Engineer: Which surface of the target, an HPt domain-containing protein, does this minibinder cover?

The target sequence is: MAADGYHAPQVSDEDVTAEFVRDELLRCFESANREFFEILDQPATDTQLREQVHSFVTGVFQQCGVSFDSPTKEGILIAIDQCRSNAEQMMGERGADVIRDHYAEMMKLVSRLPD

The 66-residue starting binder is: PREYTEEEADEIATGNGGPGKPMREAIFAIVEEEDPEAAERLRRTKRENPEEYGEALEAAYVRVSQ

Analyst: The site is a mostly helical face that mixes hydrophobic side chains with polar ones, many of them glutamines. Every structure and binding outcome here comes from prediction, and none from measurement. The starting binder has no dependable placement on the target. Each mutant is compared with the parent, meaning the best design up to that point.

Engineer: Is p.Ile30Lys, in the binder's second helix, harmful or helpful?

Analyst: Helpful, by prediction, and this mutant becomes the parent. The binder now has a defined position, with Lys30 lying against target Leu40 and hydrogen-bonding to its backbone. Lysine probably suits this spot because it offers both a hydrocarbon stem and a hydrogen-bond donor at its tip, which isoleucine lacks.

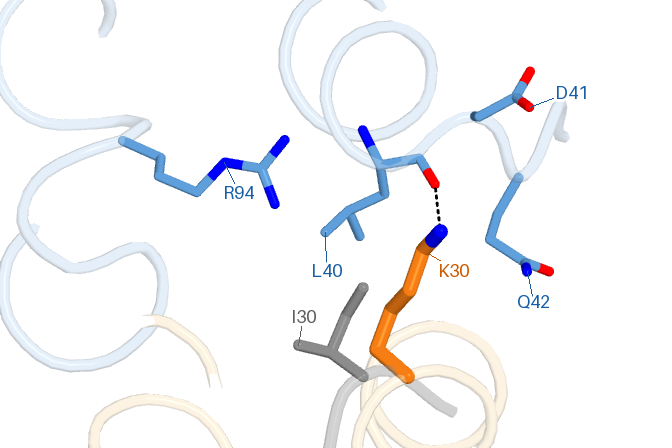
The p.Ile30Lys replacement, with the old side chain gray, the new one orange, and target Leu40, Asp41, Gln42 and Arg94 blue. Here and below, any dashes link polar atoms that lie close in one sampled model; a bond that most other predictions lack is treated as absent in the text.

Engineer: How does p.Ala26Asn compare with the parent in affinity?

Analyst: It is predicted to fall far short. Ala26, also in the binder's second helix, rests against target Phe37 and Gln42, and with asparagine the binder loses its clear placement. A larger, polar group may fit poorly so close to an aromatic ring.

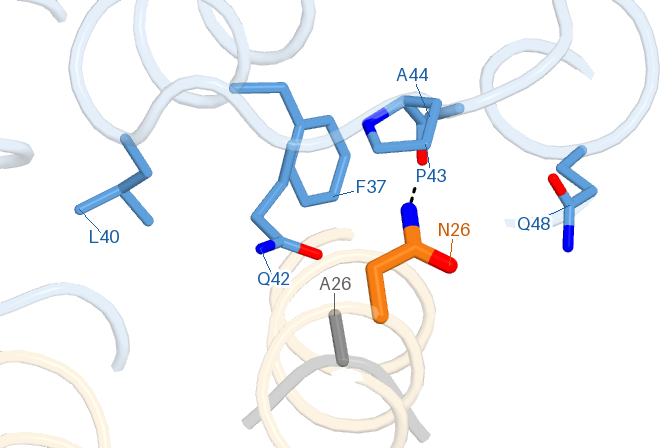
The p.Ala26Asn replacement beside target Phe37, Leu40 and Gln42.

Engineer: Does p.Asn16Ser tend to improve or spoil binding?

Analyst: It tends to spoil predicted binding, and badly. Asn16, in the loop after the binder's first helix, only grazes target Gly59 and Gln63, yet the serine mutant cannot be placed reliably. Such light contacts don't explain the loss; perhaps asparagine helps shape the loop.

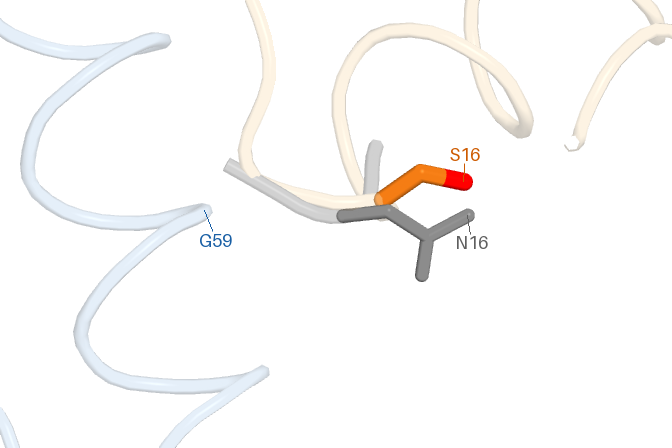
The p.Asn16Ser replacement near target Gly59.

Engineer: Evaluate the effect of p.Ala26Val on affinity.

Analyst: Computed affinity decreases sharply. Alanine's fit against target Phe37 and Gln42 gives way to an uncertain complex. Valine is nonpolar, so polarity alone cannot account for the trouble at this position, and added bulk is the likelier cause.

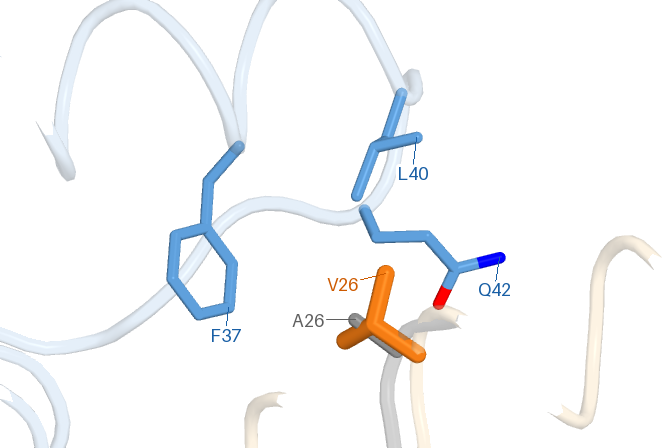
The p.Ala26Val mutant laid onto the parent's pose, with target Phe37, Leu40 and Gln42.

Engineer: And p.Thr14Ser: good idea or bad idea for binding?

Analyst: Good idea, as predicted affinity rises, and Ser14 joins Lys30 in the parent. In the binder's first helix, threonine and serine both just brush target Ser55. The replacement keeps the hydroxyl and removes a methyl group, but the contacts don't reveal why that helps.

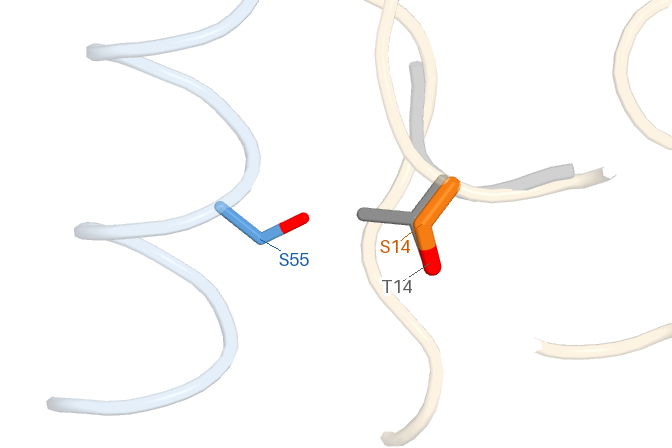
The p.Thr14Ser replacement near target Ser55.

Engineer: Could p.Gly18Phe weaken the interaction?

Analyst: Yes, it is expected to weaken it greatly. Gly18, in the binder's loop, skims target Phe56 and Met90. Those look like attractive partners for a ring, but the mutant finds no settled position. The loop may need glycine's flexibility, or there may be too little room.

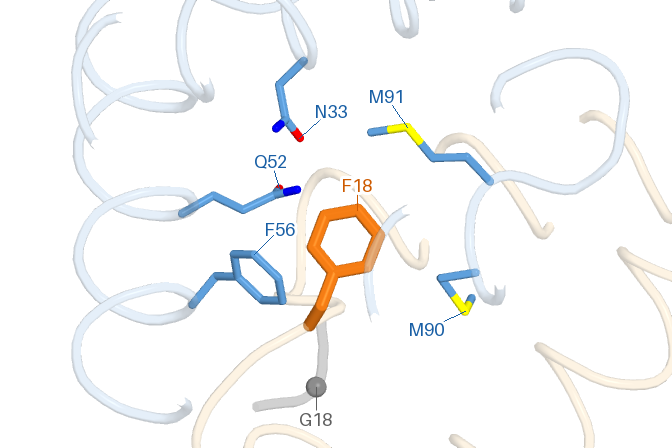
The p.Gly18Phe replacement with target Phe56, Met90 and Met91.

Engineer: Is p.Gly20Leu harmful or helpful?

Analyst: Very harmful, the prediction suggests. Gly20, in the same loop, hydrogen-bonds through its backbone to target Gln52, while leucine leaves the whole arrangement in doubt. Glycine can adopt backbone angles that other residues resist, and this bond may depend on them.

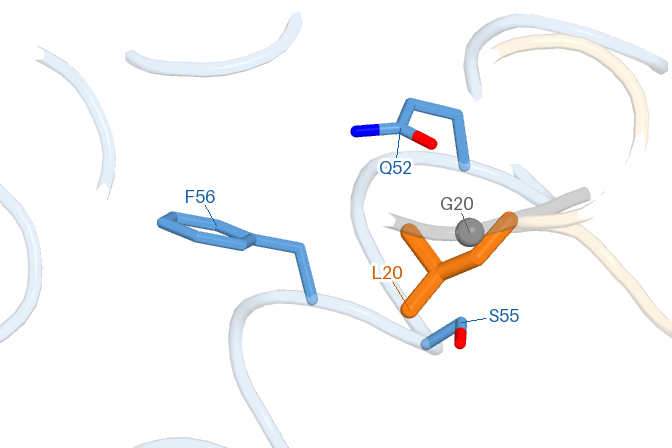
The p.Gly20Leu mutant laid onto the parent's pose, with target Gln52, Ser55 and Phe56.

Engineer: How does the affinity of p.Glu58Arg compare with the parent's?

Analyst: The two match closely in prediction, so the parent keeps Glu58. This residue, in the binder's fourth helix, leans on target Met90. Arginine keeps that contact and reaches target Gln89, while binder Met23 gains a backbone hydrogen bond to target Gln52. Neither the additions nor the reversed charge makes a clear difference.

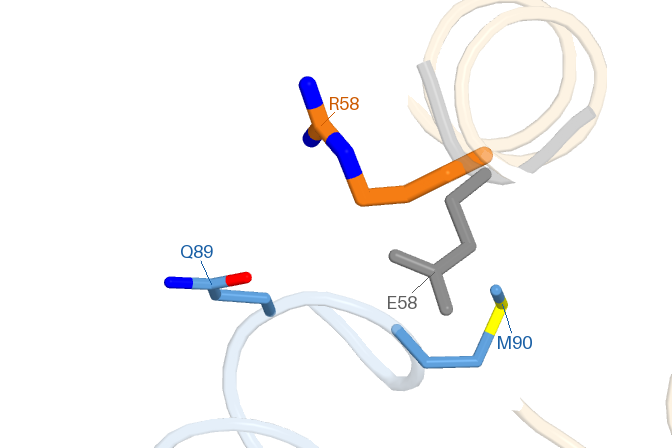
The p.Glu58Arg replacement beside target Gln89 and Met90.

Engineer: Would p.Ala26Arg tend to improve binding or spoil it?

Analyst: It spoils modelled binding severely. Where alanine tucks against target Phe37 and Gln42, the long, charged arginine yields no trustworthy complex. Asparagine, valine and arginine differ in chemistry but are all larger than alanine, which points to a tight space.

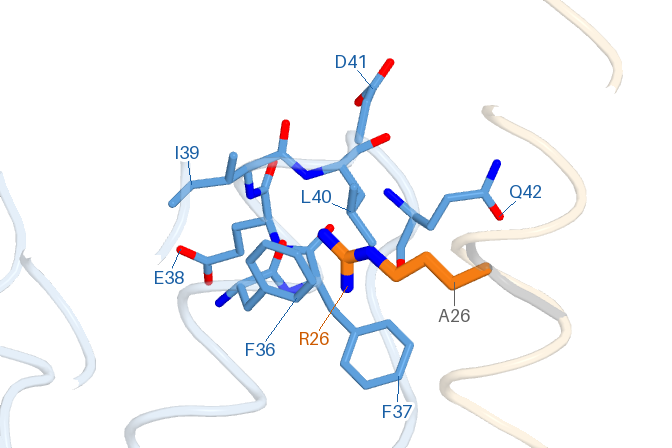
The p.Ala26Arg mutant laid onto the parent's pose, with target Phe36, Phe37, Leu40 and Gln42.

Engineer: Evaluate what p.Gly20Pro does to affinity.

Analyst: Predicted affinity decreases steeply, and the binder's position becomes unclear. Proline restricts the backbone and has no amide hydrogen, so it may be unable to reproduce the geometry that lets Gly20 bond to target Gln52.

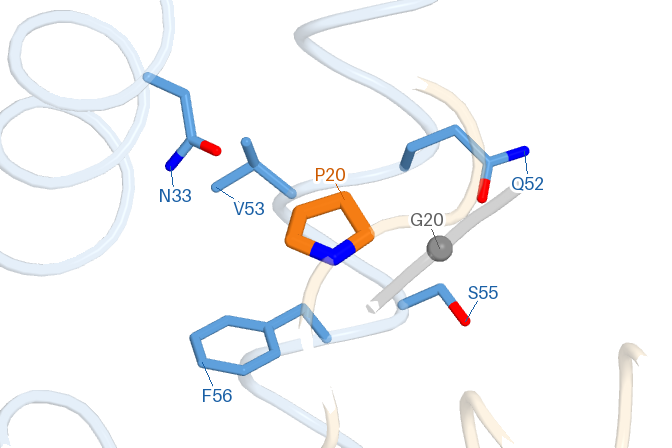
The p.Gly20Pro replacement with target Gln52, Ser55 and Phe56.

Engineer: What about p.Pro19Trp, good idea or bad?

Analyst: Bad idea; computed binding drops. Pro19, in the binder's loop, sits against target Met90, and tryptophan touches both Met90 and Met91. Binder Ile27 also gains contact with target Leu40, and binder Tyr61 with target Met91, but binder Met23 loses target Met90. That loss, or the loss of proline's rigidity, may outweigh the additions.

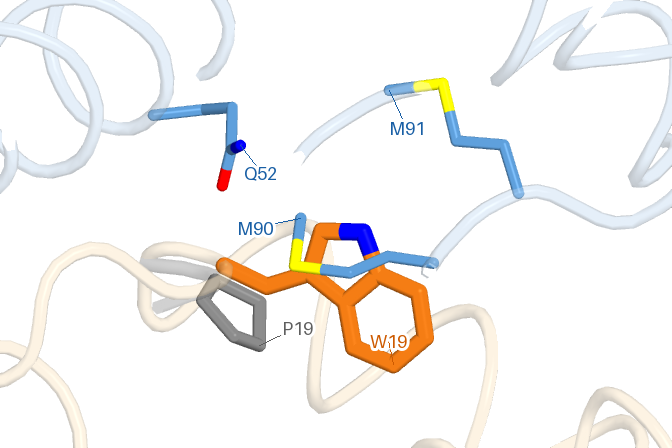
The p.Pro19Trp replacement with target Gln52, Met90 and Met91.

Engineer: Could p.Glu58Ala weaken the interaction?

Analyst: Yes, the prediction is far weaker. Glutamate lies against target Met90, whereas the alanine mutant has no convincing placement. Since arginine is tolerated, the negative charge seems dispensable, and the known contacts leave so large a drop unexplained.

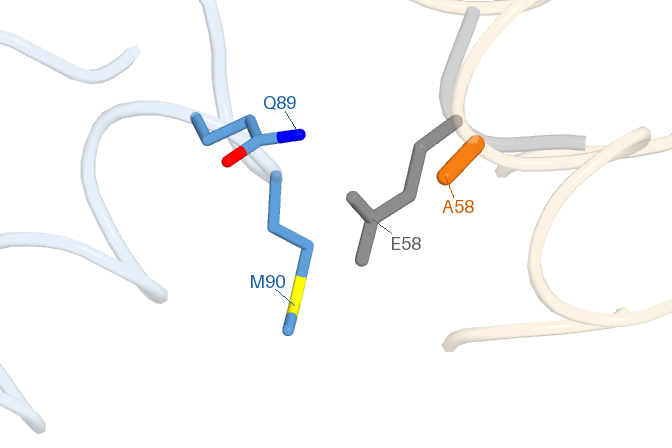
The p.Glu58Ala mutant laid onto the parent's pose, with target Gln89 and Met90.

Engineer: Is p.Pro22Phe harmful or helpful?

Analyst: Harmful, by a wide predicted margin. Pro22, near the start of the binder's second helix, nestles against target Gln48, Glu51 and Gln52. With phenylalanine, no reliable complex emerges. Proline is compact and suits the first turn of a helix, and a projecting aromatic ring probably gives up both advantages.

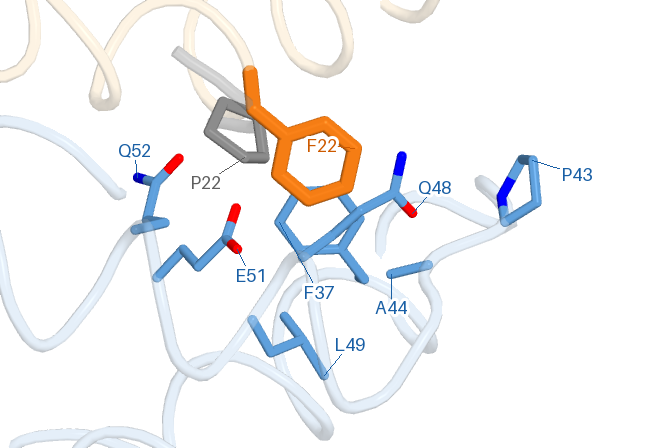
The p.Pro22Phe replacement with target Phe37, Gln48, Glu51 and Gln52.

Engineer: How does p.Tyr61Phe compare with the parent?

Analyst: Its expected affinity is about the same, and Tyr61 stays. From the binder's fourth helix, either ring meets target Phe36 and Leu40, and phenylalanine also reaches target Met91. The ring seems to do the work, with little need for the hydroxyl.

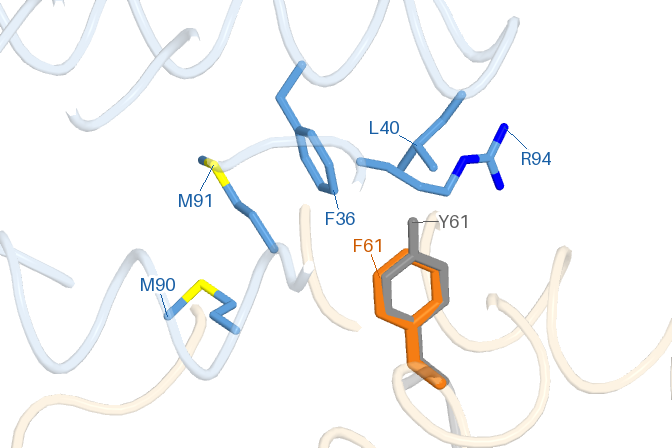
The p.Tyr61Phe replacement with target Phe36, Leu40 and Met91.

Engineer: Does p.Gly20Gln tend to improve or spoil binding?

Analyst: It is predicted to spoil it heavily. The parent's backbone bond to target Gln52 gives way to an unresolved interface. A flexible polar residue fares poorly, as leucine and proline do, supporting the inference that the loop needs glycine itself here.

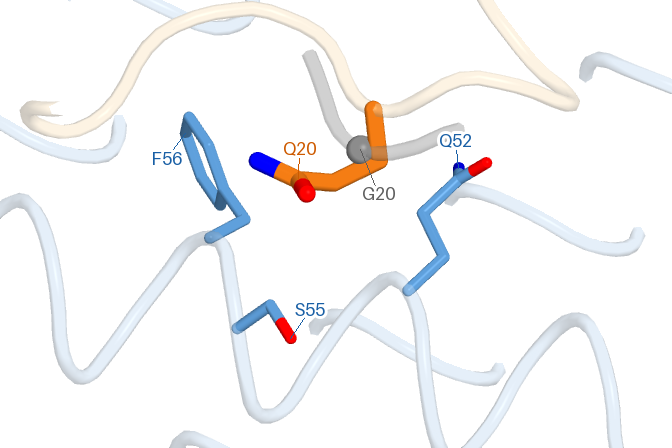
The p.Gly20Gln replacement with target Gln52, Ser55 and Phe56.

Engineer: Evaluate the effect of p.Pro19Leu.

Analyst: Modelled affinity decreases. Leucine keeps proline's contact with target Met90, but binder Met23 loses its own, as it does in the tryptophan mutant. Proline may hold the loop in a shape that helps nearby binder residues meet the target.

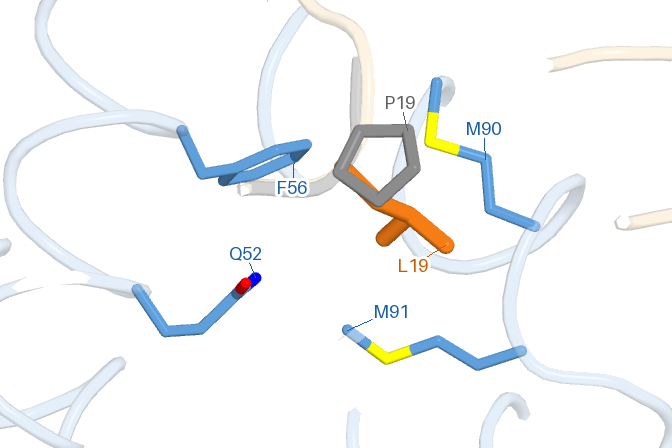
The p.Pro19Leu replacement with target Gln52, Phe56, Met90 and Met91.

Engineer: And p.Glu58Ser: good idea or bad idea?

Analyst: Good idea; predicted affinity rises greatly, and this mutant becomes the parent. Serine still touches target Met90, and the contacts shift elsewhere. Binder Met23 gains target Met91 and loses target Phe37, while binder Ile27 gains target Phe36 and Leu40. The hydrophobic surfaces may seat together better. Small size alone cannot be the reason, given alanine's result, so serine's hydroxyl may matter too.

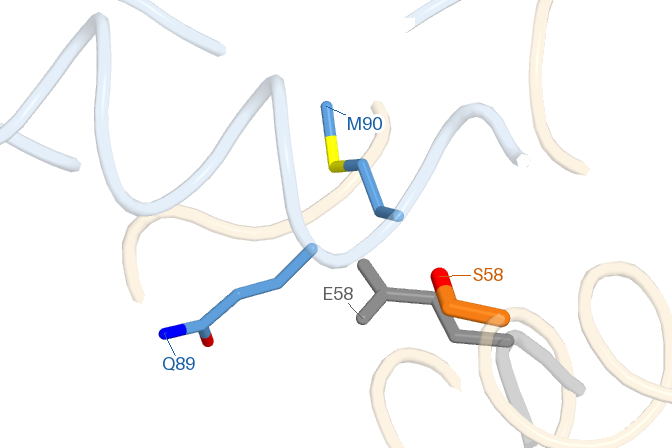
The p.Glu58Ser replacement beside target Gln89 and Met90.

Engineer: Could p.Lys21Ser weaken the interaction?

Analyst: Yes, a large loss is predicted. Lys21, at the start of the binder's second helix, makes only glancing contact with target Glu51 and Gln52, yet serine leaves the binder without a clear position. Lost attraction to the negative Glu51 is a possible cause, though the contacts don't establish it.

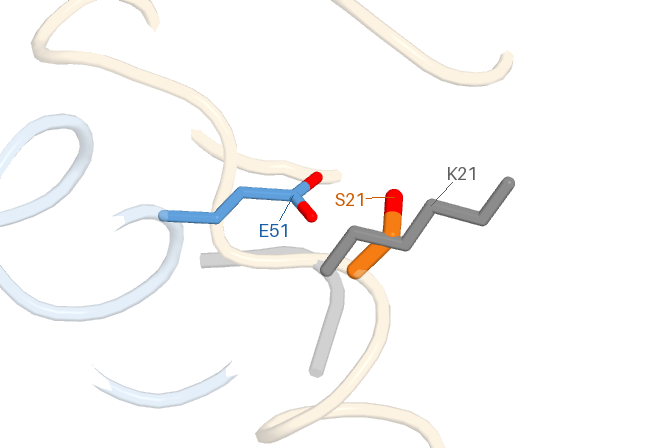
The p.Lys21Ser mutant laid onto the parent's pose, with target Glu51.

Engineer: Is p.Pro22Lys harmful or helpful?

Analyst: Very harmful, as computed. Lysine keeps proline's contact with target Gln48 but trades Glu51 and Gln52 for Phe37 and Ala44. Along the same binder helix, Met23 loses target Met90, Ile27 loses target Leu40, and Lys30 loses its hydrogen bond to that leucine's backbone. Together with the phenylalanine result, this suggests that proline helps seat the whole helix.

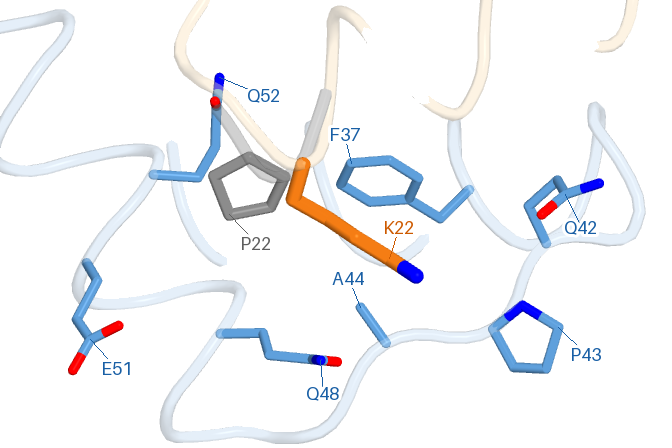
The p.Pro22Lys replacement with target Phe37, Ala44, Gln48, Glu51 and Gln52.

Engineer: Which design comes out best overall?

Analyst: The one carrying p.Thr14Ser + p.Ile30Lys + p.Glu58Ser. It is predicted to bind far better than the start, and its interface is modelled with confidence.

Its sequence is: PREYTEEEADEIASGNGGPGKPMREAIFAKVEEEDPEAAERLRRTKRENPEEYGEALSAAYVRVSQ

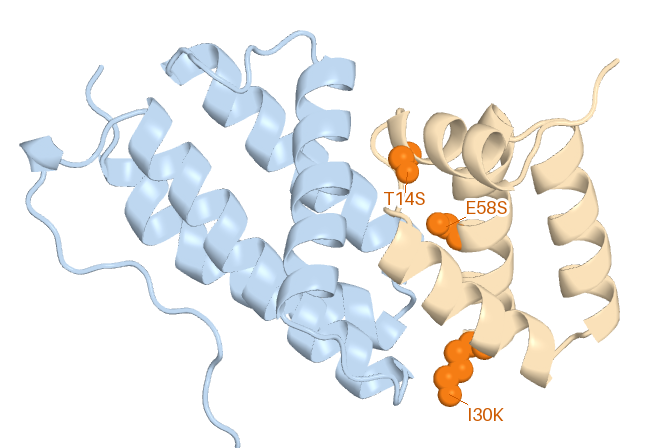
The whole final complex, with the target pale blue, the binder pale orange, and the side chains that differ from the start as orange spheres.

Engineer: So what does this target want from a binder?

Analyst: The predictions favor hydrophobic cover for target Phe36, Leu40, Met90 and Met91. Binder Met23, Ile27, Tyr61 and Val62 supply it, although among these only position 61 is varied, and there tyrosine and phenylalanine serve about equally. Hydrogen bonds accompany that packing: the backbone of binder Gly17 bonds to target Asn86, Gly20 and Met23 make backbone bonds to target Gln52, and Lys30 reaches the backbone of target Leu40.

In the binder's loop, they favor Asn16, glycines at 18 and 20, and proline at 19, probably for the shape these give it. In the second helix, they favor Lys21, the compact Pro22, the tiny Ala26 and a long hydrogen-bond donor at 30. Serine is preferred at both 14 and 58, with long charged residues well behind at 58 and alanine far behind those.

They argue against enlarging binder positions 18, 20 or 26, replacing either interface proline, or shortening Asn16 or Lys21 to serine. A residue that hardly meets the target can still matter, and a replacement that adds contacts can still lower predicted affinity.